User: The target is the 50S ribosomal protein L7Ae-like protein from Bacillota: MFLECKERILVGEPDLKTKKKKVIGLKQTLRAIQQNKSCVVYLANDVDEHIIRRLKMACHGKDVKIVITQVGRKELGQICRIDVSAAVVALVQE

The starting minibinder is: SSPEEILKTFEKLLKENEVEAYQFYKKHGKKIKSKKIKREIKELVKKNADPDNDGYAALKDAVNQ

A model of the two together, with the target as the first chain:
């Protein structure tokens, strides 16, 4: 597995050159989209379809890219170094 | 931190992100002895946690132990 999932979701730190912030979970991701921030949203491959629909509805007309990853929510949580599963992880341009 | 301060911080974090609230609860909230504060935490999760958000299931399980 090469450096997909955006450098394994920015190993440990935000990228200072791009000033991106990692957010975890649907709530924070939707908030960033509603605030018109540029976002790349990574989804676990086992994310519920309902969550995909909510994201797509929020993304209309906005600078948001949705990427379905090759990993499930358990592994995505491990990549993000949290002790819970993660279905939704976003990199948000500040 | 007093139990009351922990509750206030927990409520703020819960409004922001269930994962952050869960991690804070594990670190600071599980030690609370006050039955009143424990009950308030359980009620906040019941009222305000969103099942669609990551961390919901872990948080719900932790506060009900």
């Amino acid at each position: 597995m090469f450096l997909e999932c955006k450098e394994r979701i920015l190993v440990g730190e935000p990228d200072l050159k791009t000033k991106k912030k990692k957010v975890i979970g649907l709530k924070q991701t939707l908030r960033a989209i509603q605030q018109n921030k540029s976002c790349v949203v990574y989804l676990a491959n086992d994310v519920d379809e309902h969550i995909i629909r909510r994201l797509k509805m929020a993304c209309h007309g906005k600078d948001v890219k949705i990427v379905i990853t090759q990993v499930g929510r358990k592994e995505l949580g491990q990549i993000c170094r949290i002790d819970v599963s993660a279905a939704v992880v976003a990199l948000v341009q500040e | 931190s007093s139990p009351e301060e922990i509750l206030k911080t927990f409520e703020k974090l819960l409004k922001e992100n269930e994962v952050e609230a869960y991690q804070f609860y594990k670190k600071h909230g599980k030690k609370i002895k006050s039955k009143k504060i424990k009950r308030e935490i359980k009620e906040l999760v019941k009222k305000n946690a969103d099942p669609d958000n990551d961390g919901y299931a872990a948080l719900k399980d932790a506060v009900n132990q």

All structures and outcomes here are computational predictions, judged at the interface rather than measured.

The first step is N17D+D50W+N53D. Binder N17 hydrogen-bonds to the target's I24 backbone and rests on Q28, D50 grazes target R54, and N53 engages target K27. Is the variant a stronger or weaker binder?

Model: Much weaker, by prediction, with no reliable pose. Both asparagines lose a hydrogen-bond donor, but no single substitution can be blamed.

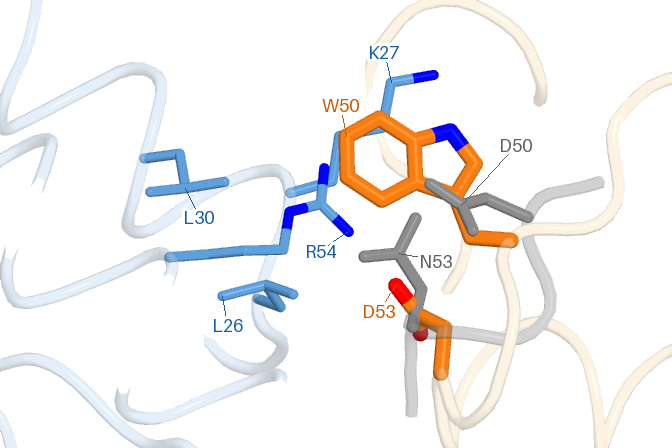
N53D and D50W near target L26, K27, L30 and R54, with old side chains gray, new ones orange and target residues blue. Throughout, dashed lines are the polar contacts of just the one model drawn; the text counts only contacts that most of the models share.

User: Identify the impact of N17D alone, at that loop contact with target I24 and Q28.

Model: Predicted binding strength falls sharply, and docking becomes uncertain. Aspartate cannot donate a hydrogen bond to the target backbone, which this design may depend on.

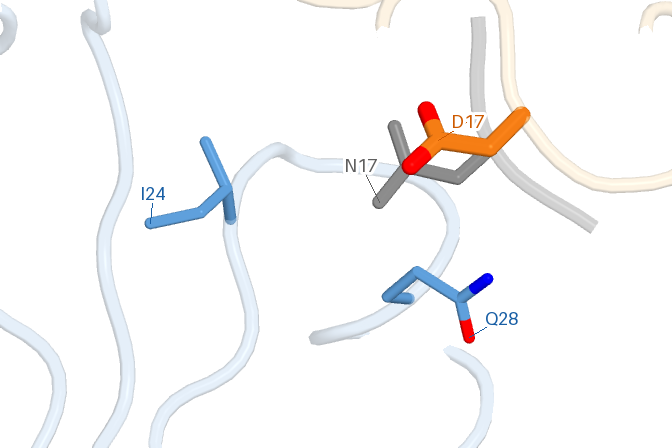
N17D beside target I24 and Q28.

User: Does Y22N+K26R+D52S+N53F reduce affinity? Binder Y22 lies against target D83 and V84, K26 pairs with D83, D52 binds target H50 and R54, and N53 bonds to the K27 backbone.

Model: Yes, predicted affinity drops steeply, with no dependable pose. Aromatic packing, a salt bridge and a hydrogen bond are all at risk together.

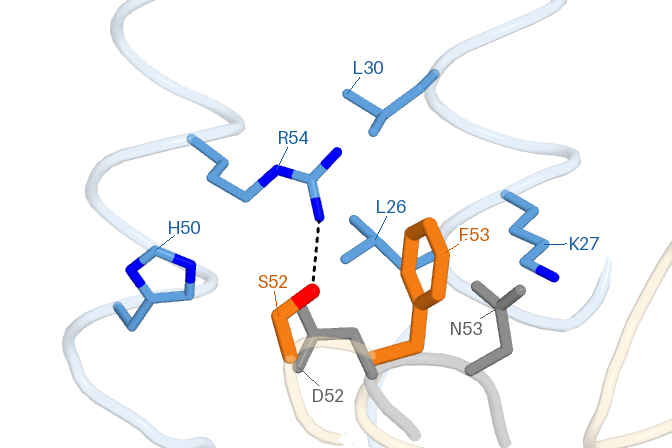
D52S and N53F near target L26, K27, L30, H50 and R54.

User: Would L14V+N48Y+D50W outcompete the incumbent? Binder L14 makes a backbone hydrogen bond with target K27, N48 has no lasting contact, and D50 skims target R54.

Model: Yes, the prediction says it would, and it becomes the incumbent. Binder W50 packs against target L26, K27, L30 and R54, while V14, K15 and Y48 make backbone hydrogen bonds with K27. Binder N53 adds a bond to the L26 backbone, though E16 loses one with Q28. Covering leucines with tryptophan plausibly helps, but the substitutions share the credit.

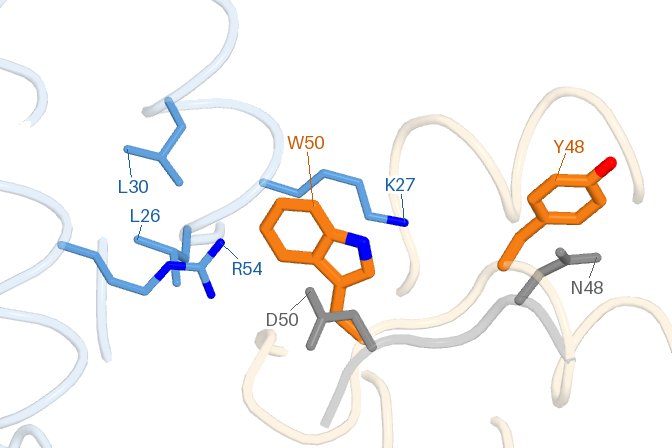
D50W and N48Y near target L26, K27, L30 and R54.

User: Sort N17D+E18R+Q23K into stronger, weaker or unchanged. Binder N17 now bonds to target Q28, E18 pairs with K27, and Q23 brushes I82 and D83.

Model: Far weaker in the model, which finds no convincing pose. Arginine may repel target K27, though that effect isn't isolated.

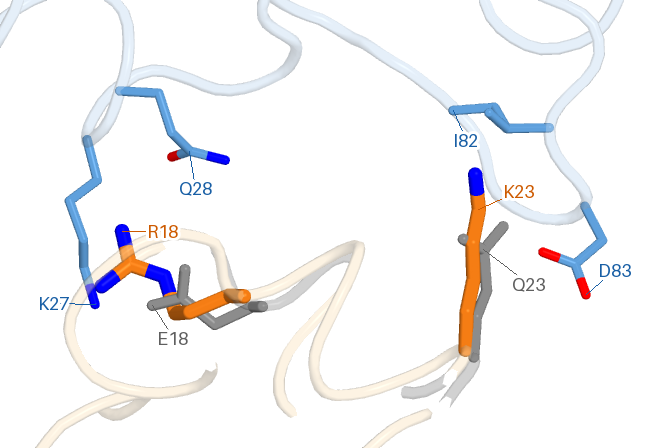
Q23K and E18R overlaid on the earlier pose, near target K27, Q28, I82 and D83.

User: Explain whether E18V+Y22R+N53Q gains or loses affinity. Binder E18 pairs with target K27, Y22 covers V84, and N53 sits on G25, bonding to the L26 and K27 backbone.

Model: It is expected to lose heavily, and its placement is unresolved. Lost charge pairing, poorer hydrophobic cover or a longer loop side chain could each contribute.

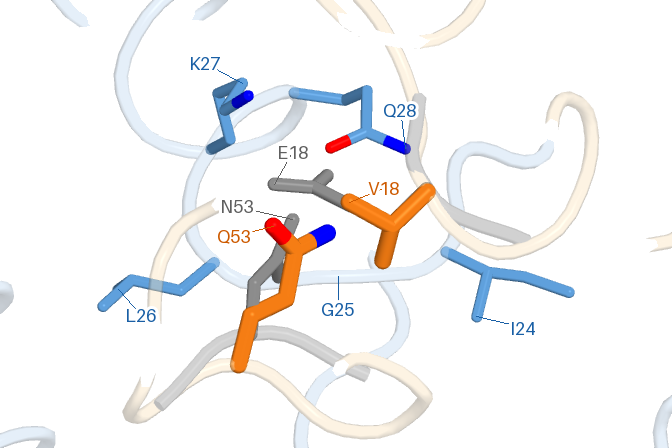
N53Q and E18V overlaid on the earlier pose, near target I24 through Q28.

User: Is E16H+K26A+D54L stronger or weaker than the incumbent? Binder E16 grazes target K27, Q28 and R31, K26 pairs with D83, and D54 nestles against G25, A86 and A87, bonding to the A87 and V88 backbone.

Model: Much weaker, as modelled, without a trustworthy pose. Leucine cannot accept those backbone hydrogen bonds and alanine cannot form the salt bridge; either may matter.

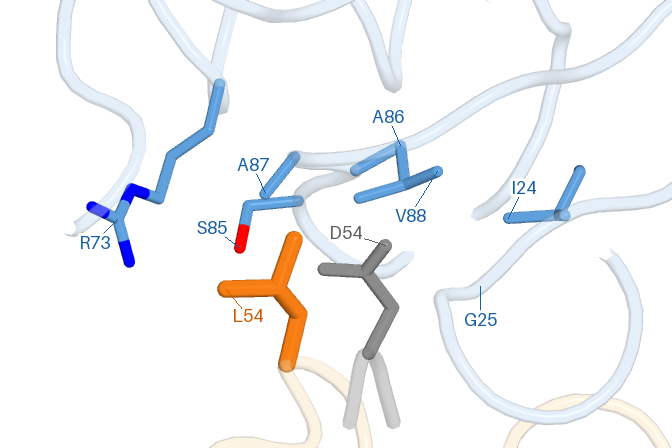
D54L overlaid on the earlier pose, near target I24, G25, R73 and S85 through V88.

User: What does N53Q alone do to binding? The asparagine touches target G25 and the backbone of L26 and K27.

Model: Computed binding strength decreases greatly, leaving no settled pose. The amide is retained, so the extra methylene probably pushes it out of register with the target backbone.

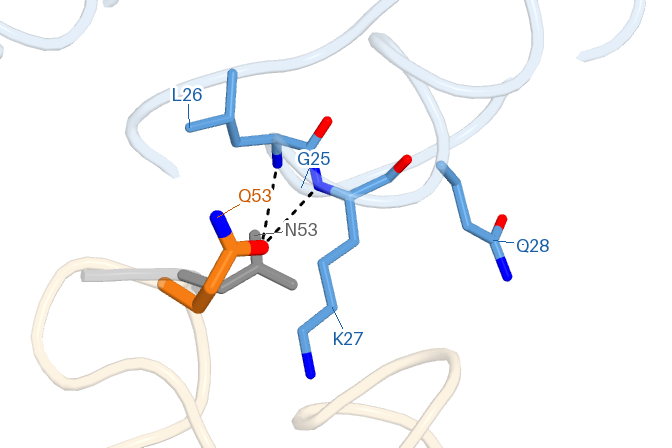
N53Q beside target G25, L26, K27 and Q28.

User: Does N17D reduce the present incumbent's affinity? Here binder N17 leans on and hydrogen-bonds to target Q28.

Model: No, predicted affinity increases, and D17 is kept. It still packs on Q28. Unlike in the starting design, N17 has no bond to the target's I24 backbone to lose, which may explain the reversal, though the contacts don't explain the gain itself.

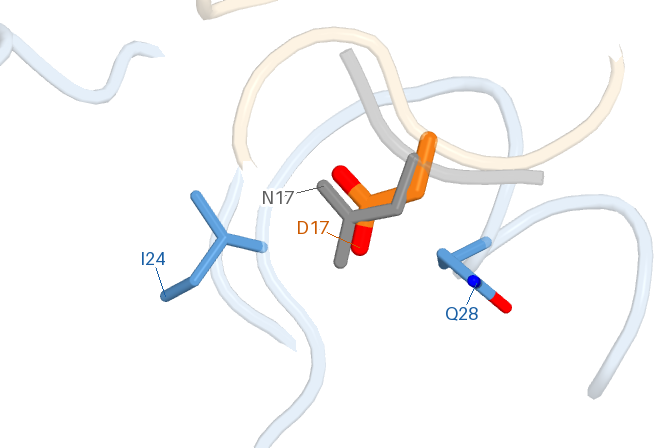
N17D next to target I24 and Q28.

User: Would Y48D+W50D+D54A outcompete the incumbent? Binder Y48 makes a backbone bond with target K27, W50 covers L26, K27, L30 and R54, and D54 holds the A87 and V88 backbone.

Model: No, it is predicted to lose badly, with no clear docking. Stripping hydrophobic cover and backbone hydrogen bonds together is the likely cause.

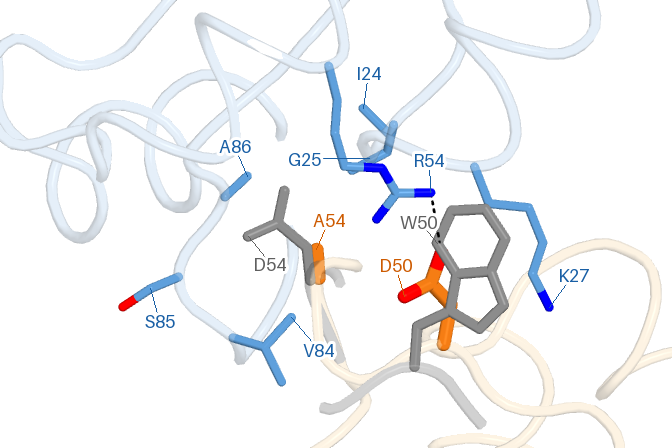
D54A and W50D near target I24, G25, K27, R54, V84, S85 and A86.

User: Where does E18T+E20K+E40K+N53D fall: stronger, weaker or unchanged? Binder E18 pairs with target K27, E20 and E40 make no stable contact, and N53 meets target G25, L26 and K27.

Model: Stronger by prediction, so all four carry forward. Binder D53 keeps the G25 packing and L26 backbone bond, T18, K20 and K40 make no lasting contact, and Q23 loses a bond to target D83. These contacts don't account for the gain, but the E18 salt bridge appears dispensable here.

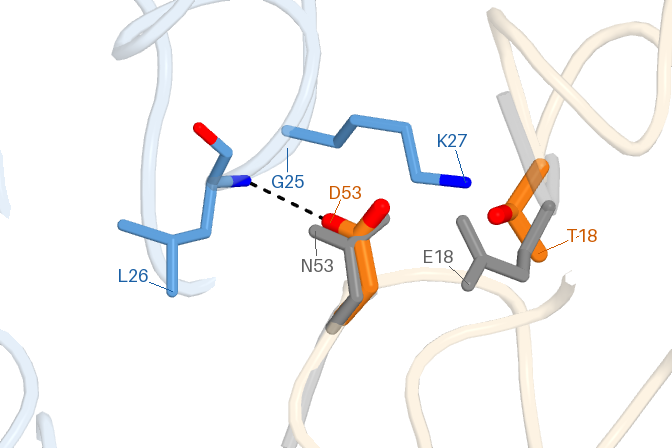
N53D and E18T near target G25, L26 and K27.

User: Does V14W gain or lose affinity, and why? The valine, in the binder's first helix, makes a backbone hydrogen bond with target K27.

Model: It loses a great deal of predicted affinity. That bond survives, but binder K15 switches from target K27 to R31, Y48 releases K27, and W50 leaves L26. Binder V19 reaches target I24, while D52 approaches the like-charged target D48. The bulky ring probably shifts how the binder sits.

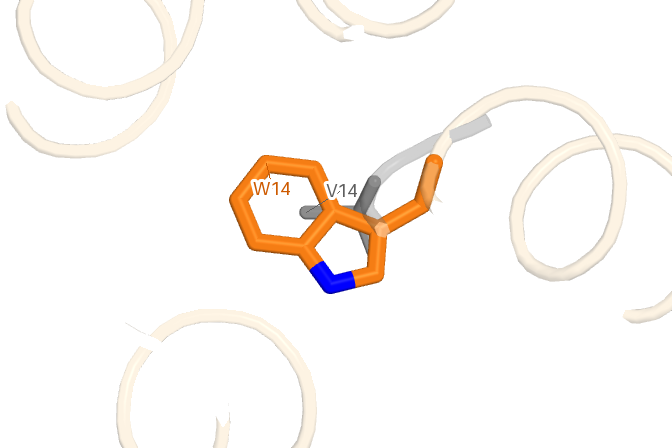
V14W, with no target residue close enough to be drawn.

User: Which better describes D17E+V19A+W50F+D53S, stronger or weaker? Binder D17 bonds to target Q28, V19 touches V84, W50 covers L26, K27 and L30, and D53 meets G25 and L26.

Model: Far weaker in the prediction, with no credible pose. Two hydrophobic side chains shrink and two polar ones change reach, so the cause can't be assigned.

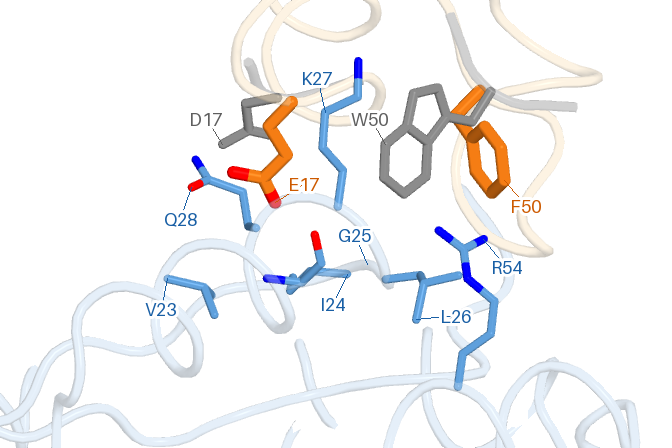
W50F and D17E overlaid on the earlier pose, near target V23 through Q28 and R54.

User: Identify the impact of D53Y. The aspartate rests on target G25 and bonds to the L26 backbone.

Model: Expected binding strength plunges, and no firm pose emerges. As with glutamine, the side chain is probably too large to lie so near the target backbone.

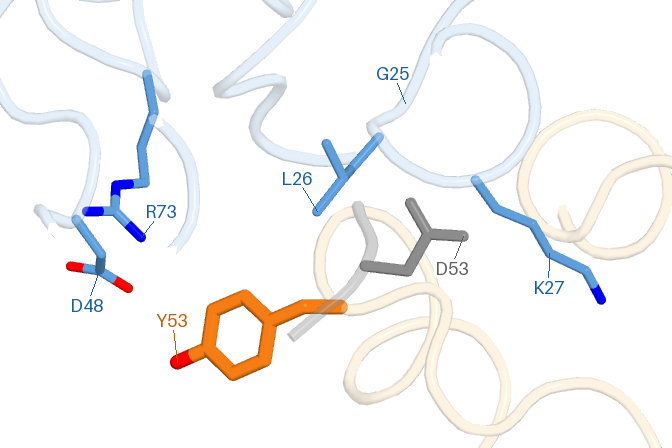
D53Y near target G25, L26, K27, D48 and R73.

User: Does E16D+D52A+D53N+A58K reduce affinity? Binder E16 rests on target R31, D52 binds H50 and R54, D53 meets G25 and L26, and A58 just reaches V84.

Model: Yes, modelled affinity falls a long way, and the pose is uncertain. Asparagine served at 53 earlier, so losing D52's contacts or enlarging A58 seems likelier to be responsible.

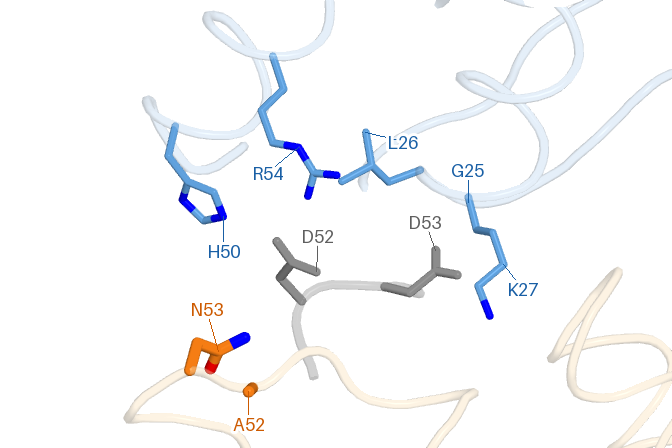
D53N and D52A overlaid on the earlier pose, near target G25, L26, K27, H50 and R54.

User: Would W50G outcompete the incumbent? The tryptophan lies across target L26, K27 and L30.

Model: No, it is predicted to lose, though it still docks. Glycine makes no lasting contact. Binder D53 trades target G25 and L26 for a salt bridge with K27, and T18 replaces K15 in bonding to K27. These polar contacts apparently cannot make up for the ring's packing.

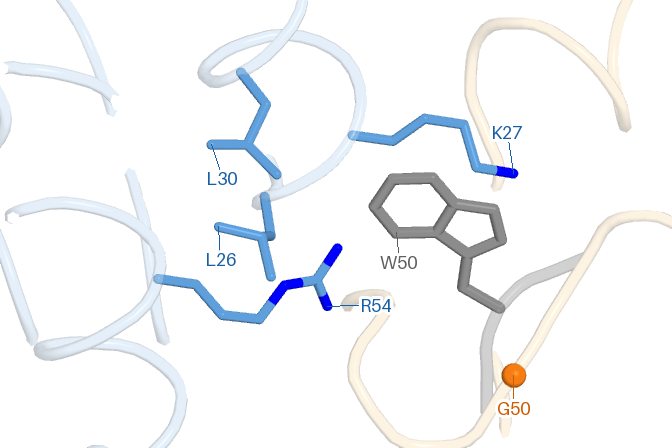
W50G near target L26, K27, L30 and R54.

User: Sort A58L as stronger, weaker or unchanged. This alanine, in the binder's fourth helix, only skims target V84.

Model: Much weaker, as computed, with no reliable placement. There may be too little room for leucine, whether against the target or within the binder.

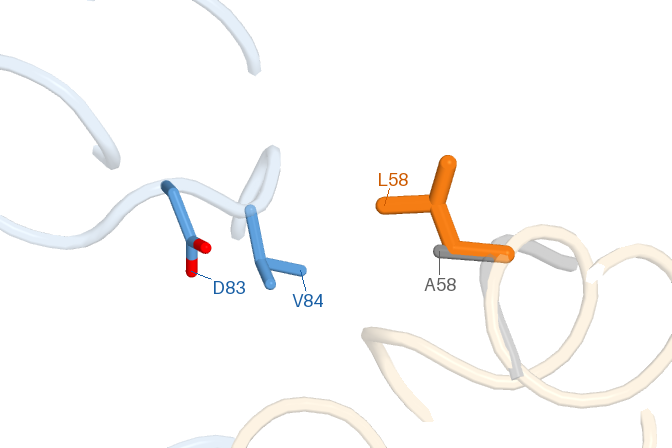
A58L beside target D83 and V84.

User: Explain whether K15L+Y22F+D54G gains or loses affinity. Binder K15 makes a backbone bond with target K27, Y22 covers V84, and D54 bonds to the A87 and V88 backbone.

Model: Predicted affinity is greatly reduced, and docking is unresolved. Phenylalanine keeps the ring and leucine can keep a backbone bond, making D54G the main suspect, though it isn't tested alone.

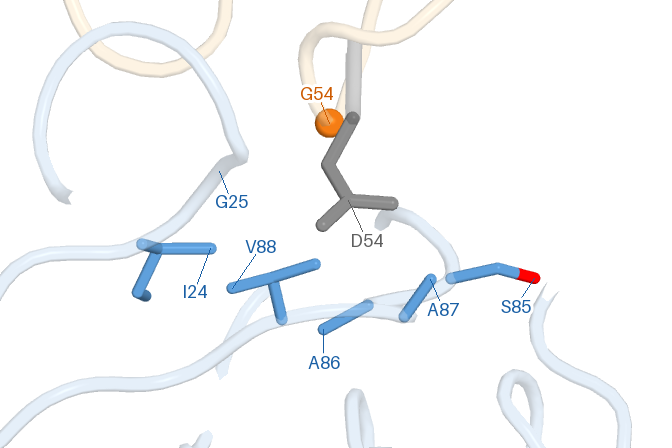
D54G overlaid on the earlier pose, near target I24, G25 and S85 through V88.

User: Which design comes out best, and what does this target want?

Model: The best carries L14V+D17 chemistry at the first helix and its loop, with further changes along the chain; in full, it is L14V+N17D+E18T+E20K+E40K+N48Y+D50W+N53D. It has a confidently modelled interface and far stronger predicted binding than the start: SSPEEILKTFEKLVKEDTVKAYQFYKKHGKKIKSKKIKRKIKELVKKYAWPDDDGYAALKDAVNQ

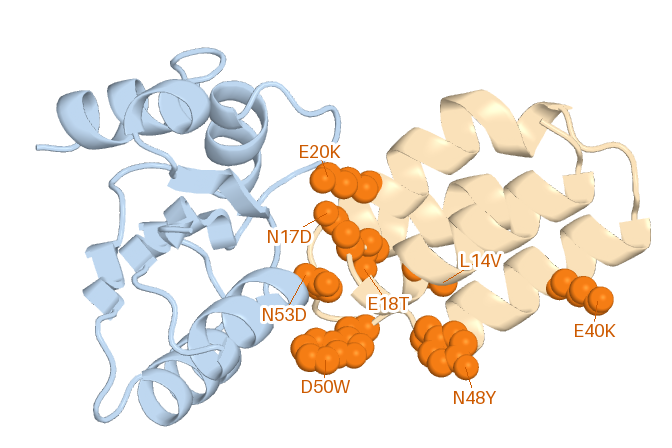
The final complex, with the target pale blue, the binder pale orange and changed side chains as orange spheres.

The predictions favor a binder loop fitted closely to the target's backbone. They prefer tryptophan at binder 50 over target L26, K27 and L30, and a short aspartate or asparagine at 53 against G25 and L26. Aspartates at 52, facing target H50 and R54, and at 54, facing the A87 and V88 backbone, also look worth keeping, although neither is changed alone.

Around that loop, binder V14, K15 and Y48 make backbone bonds with target K27, V19 and Y22 cover V84, and K26 pairs with D83. Aspartate at binder 17, against target Q28, is favored only once the surrounding interface has changed. The predictions disfavor added bulk at binder 14, 53 and 58, and removing the ring at 50.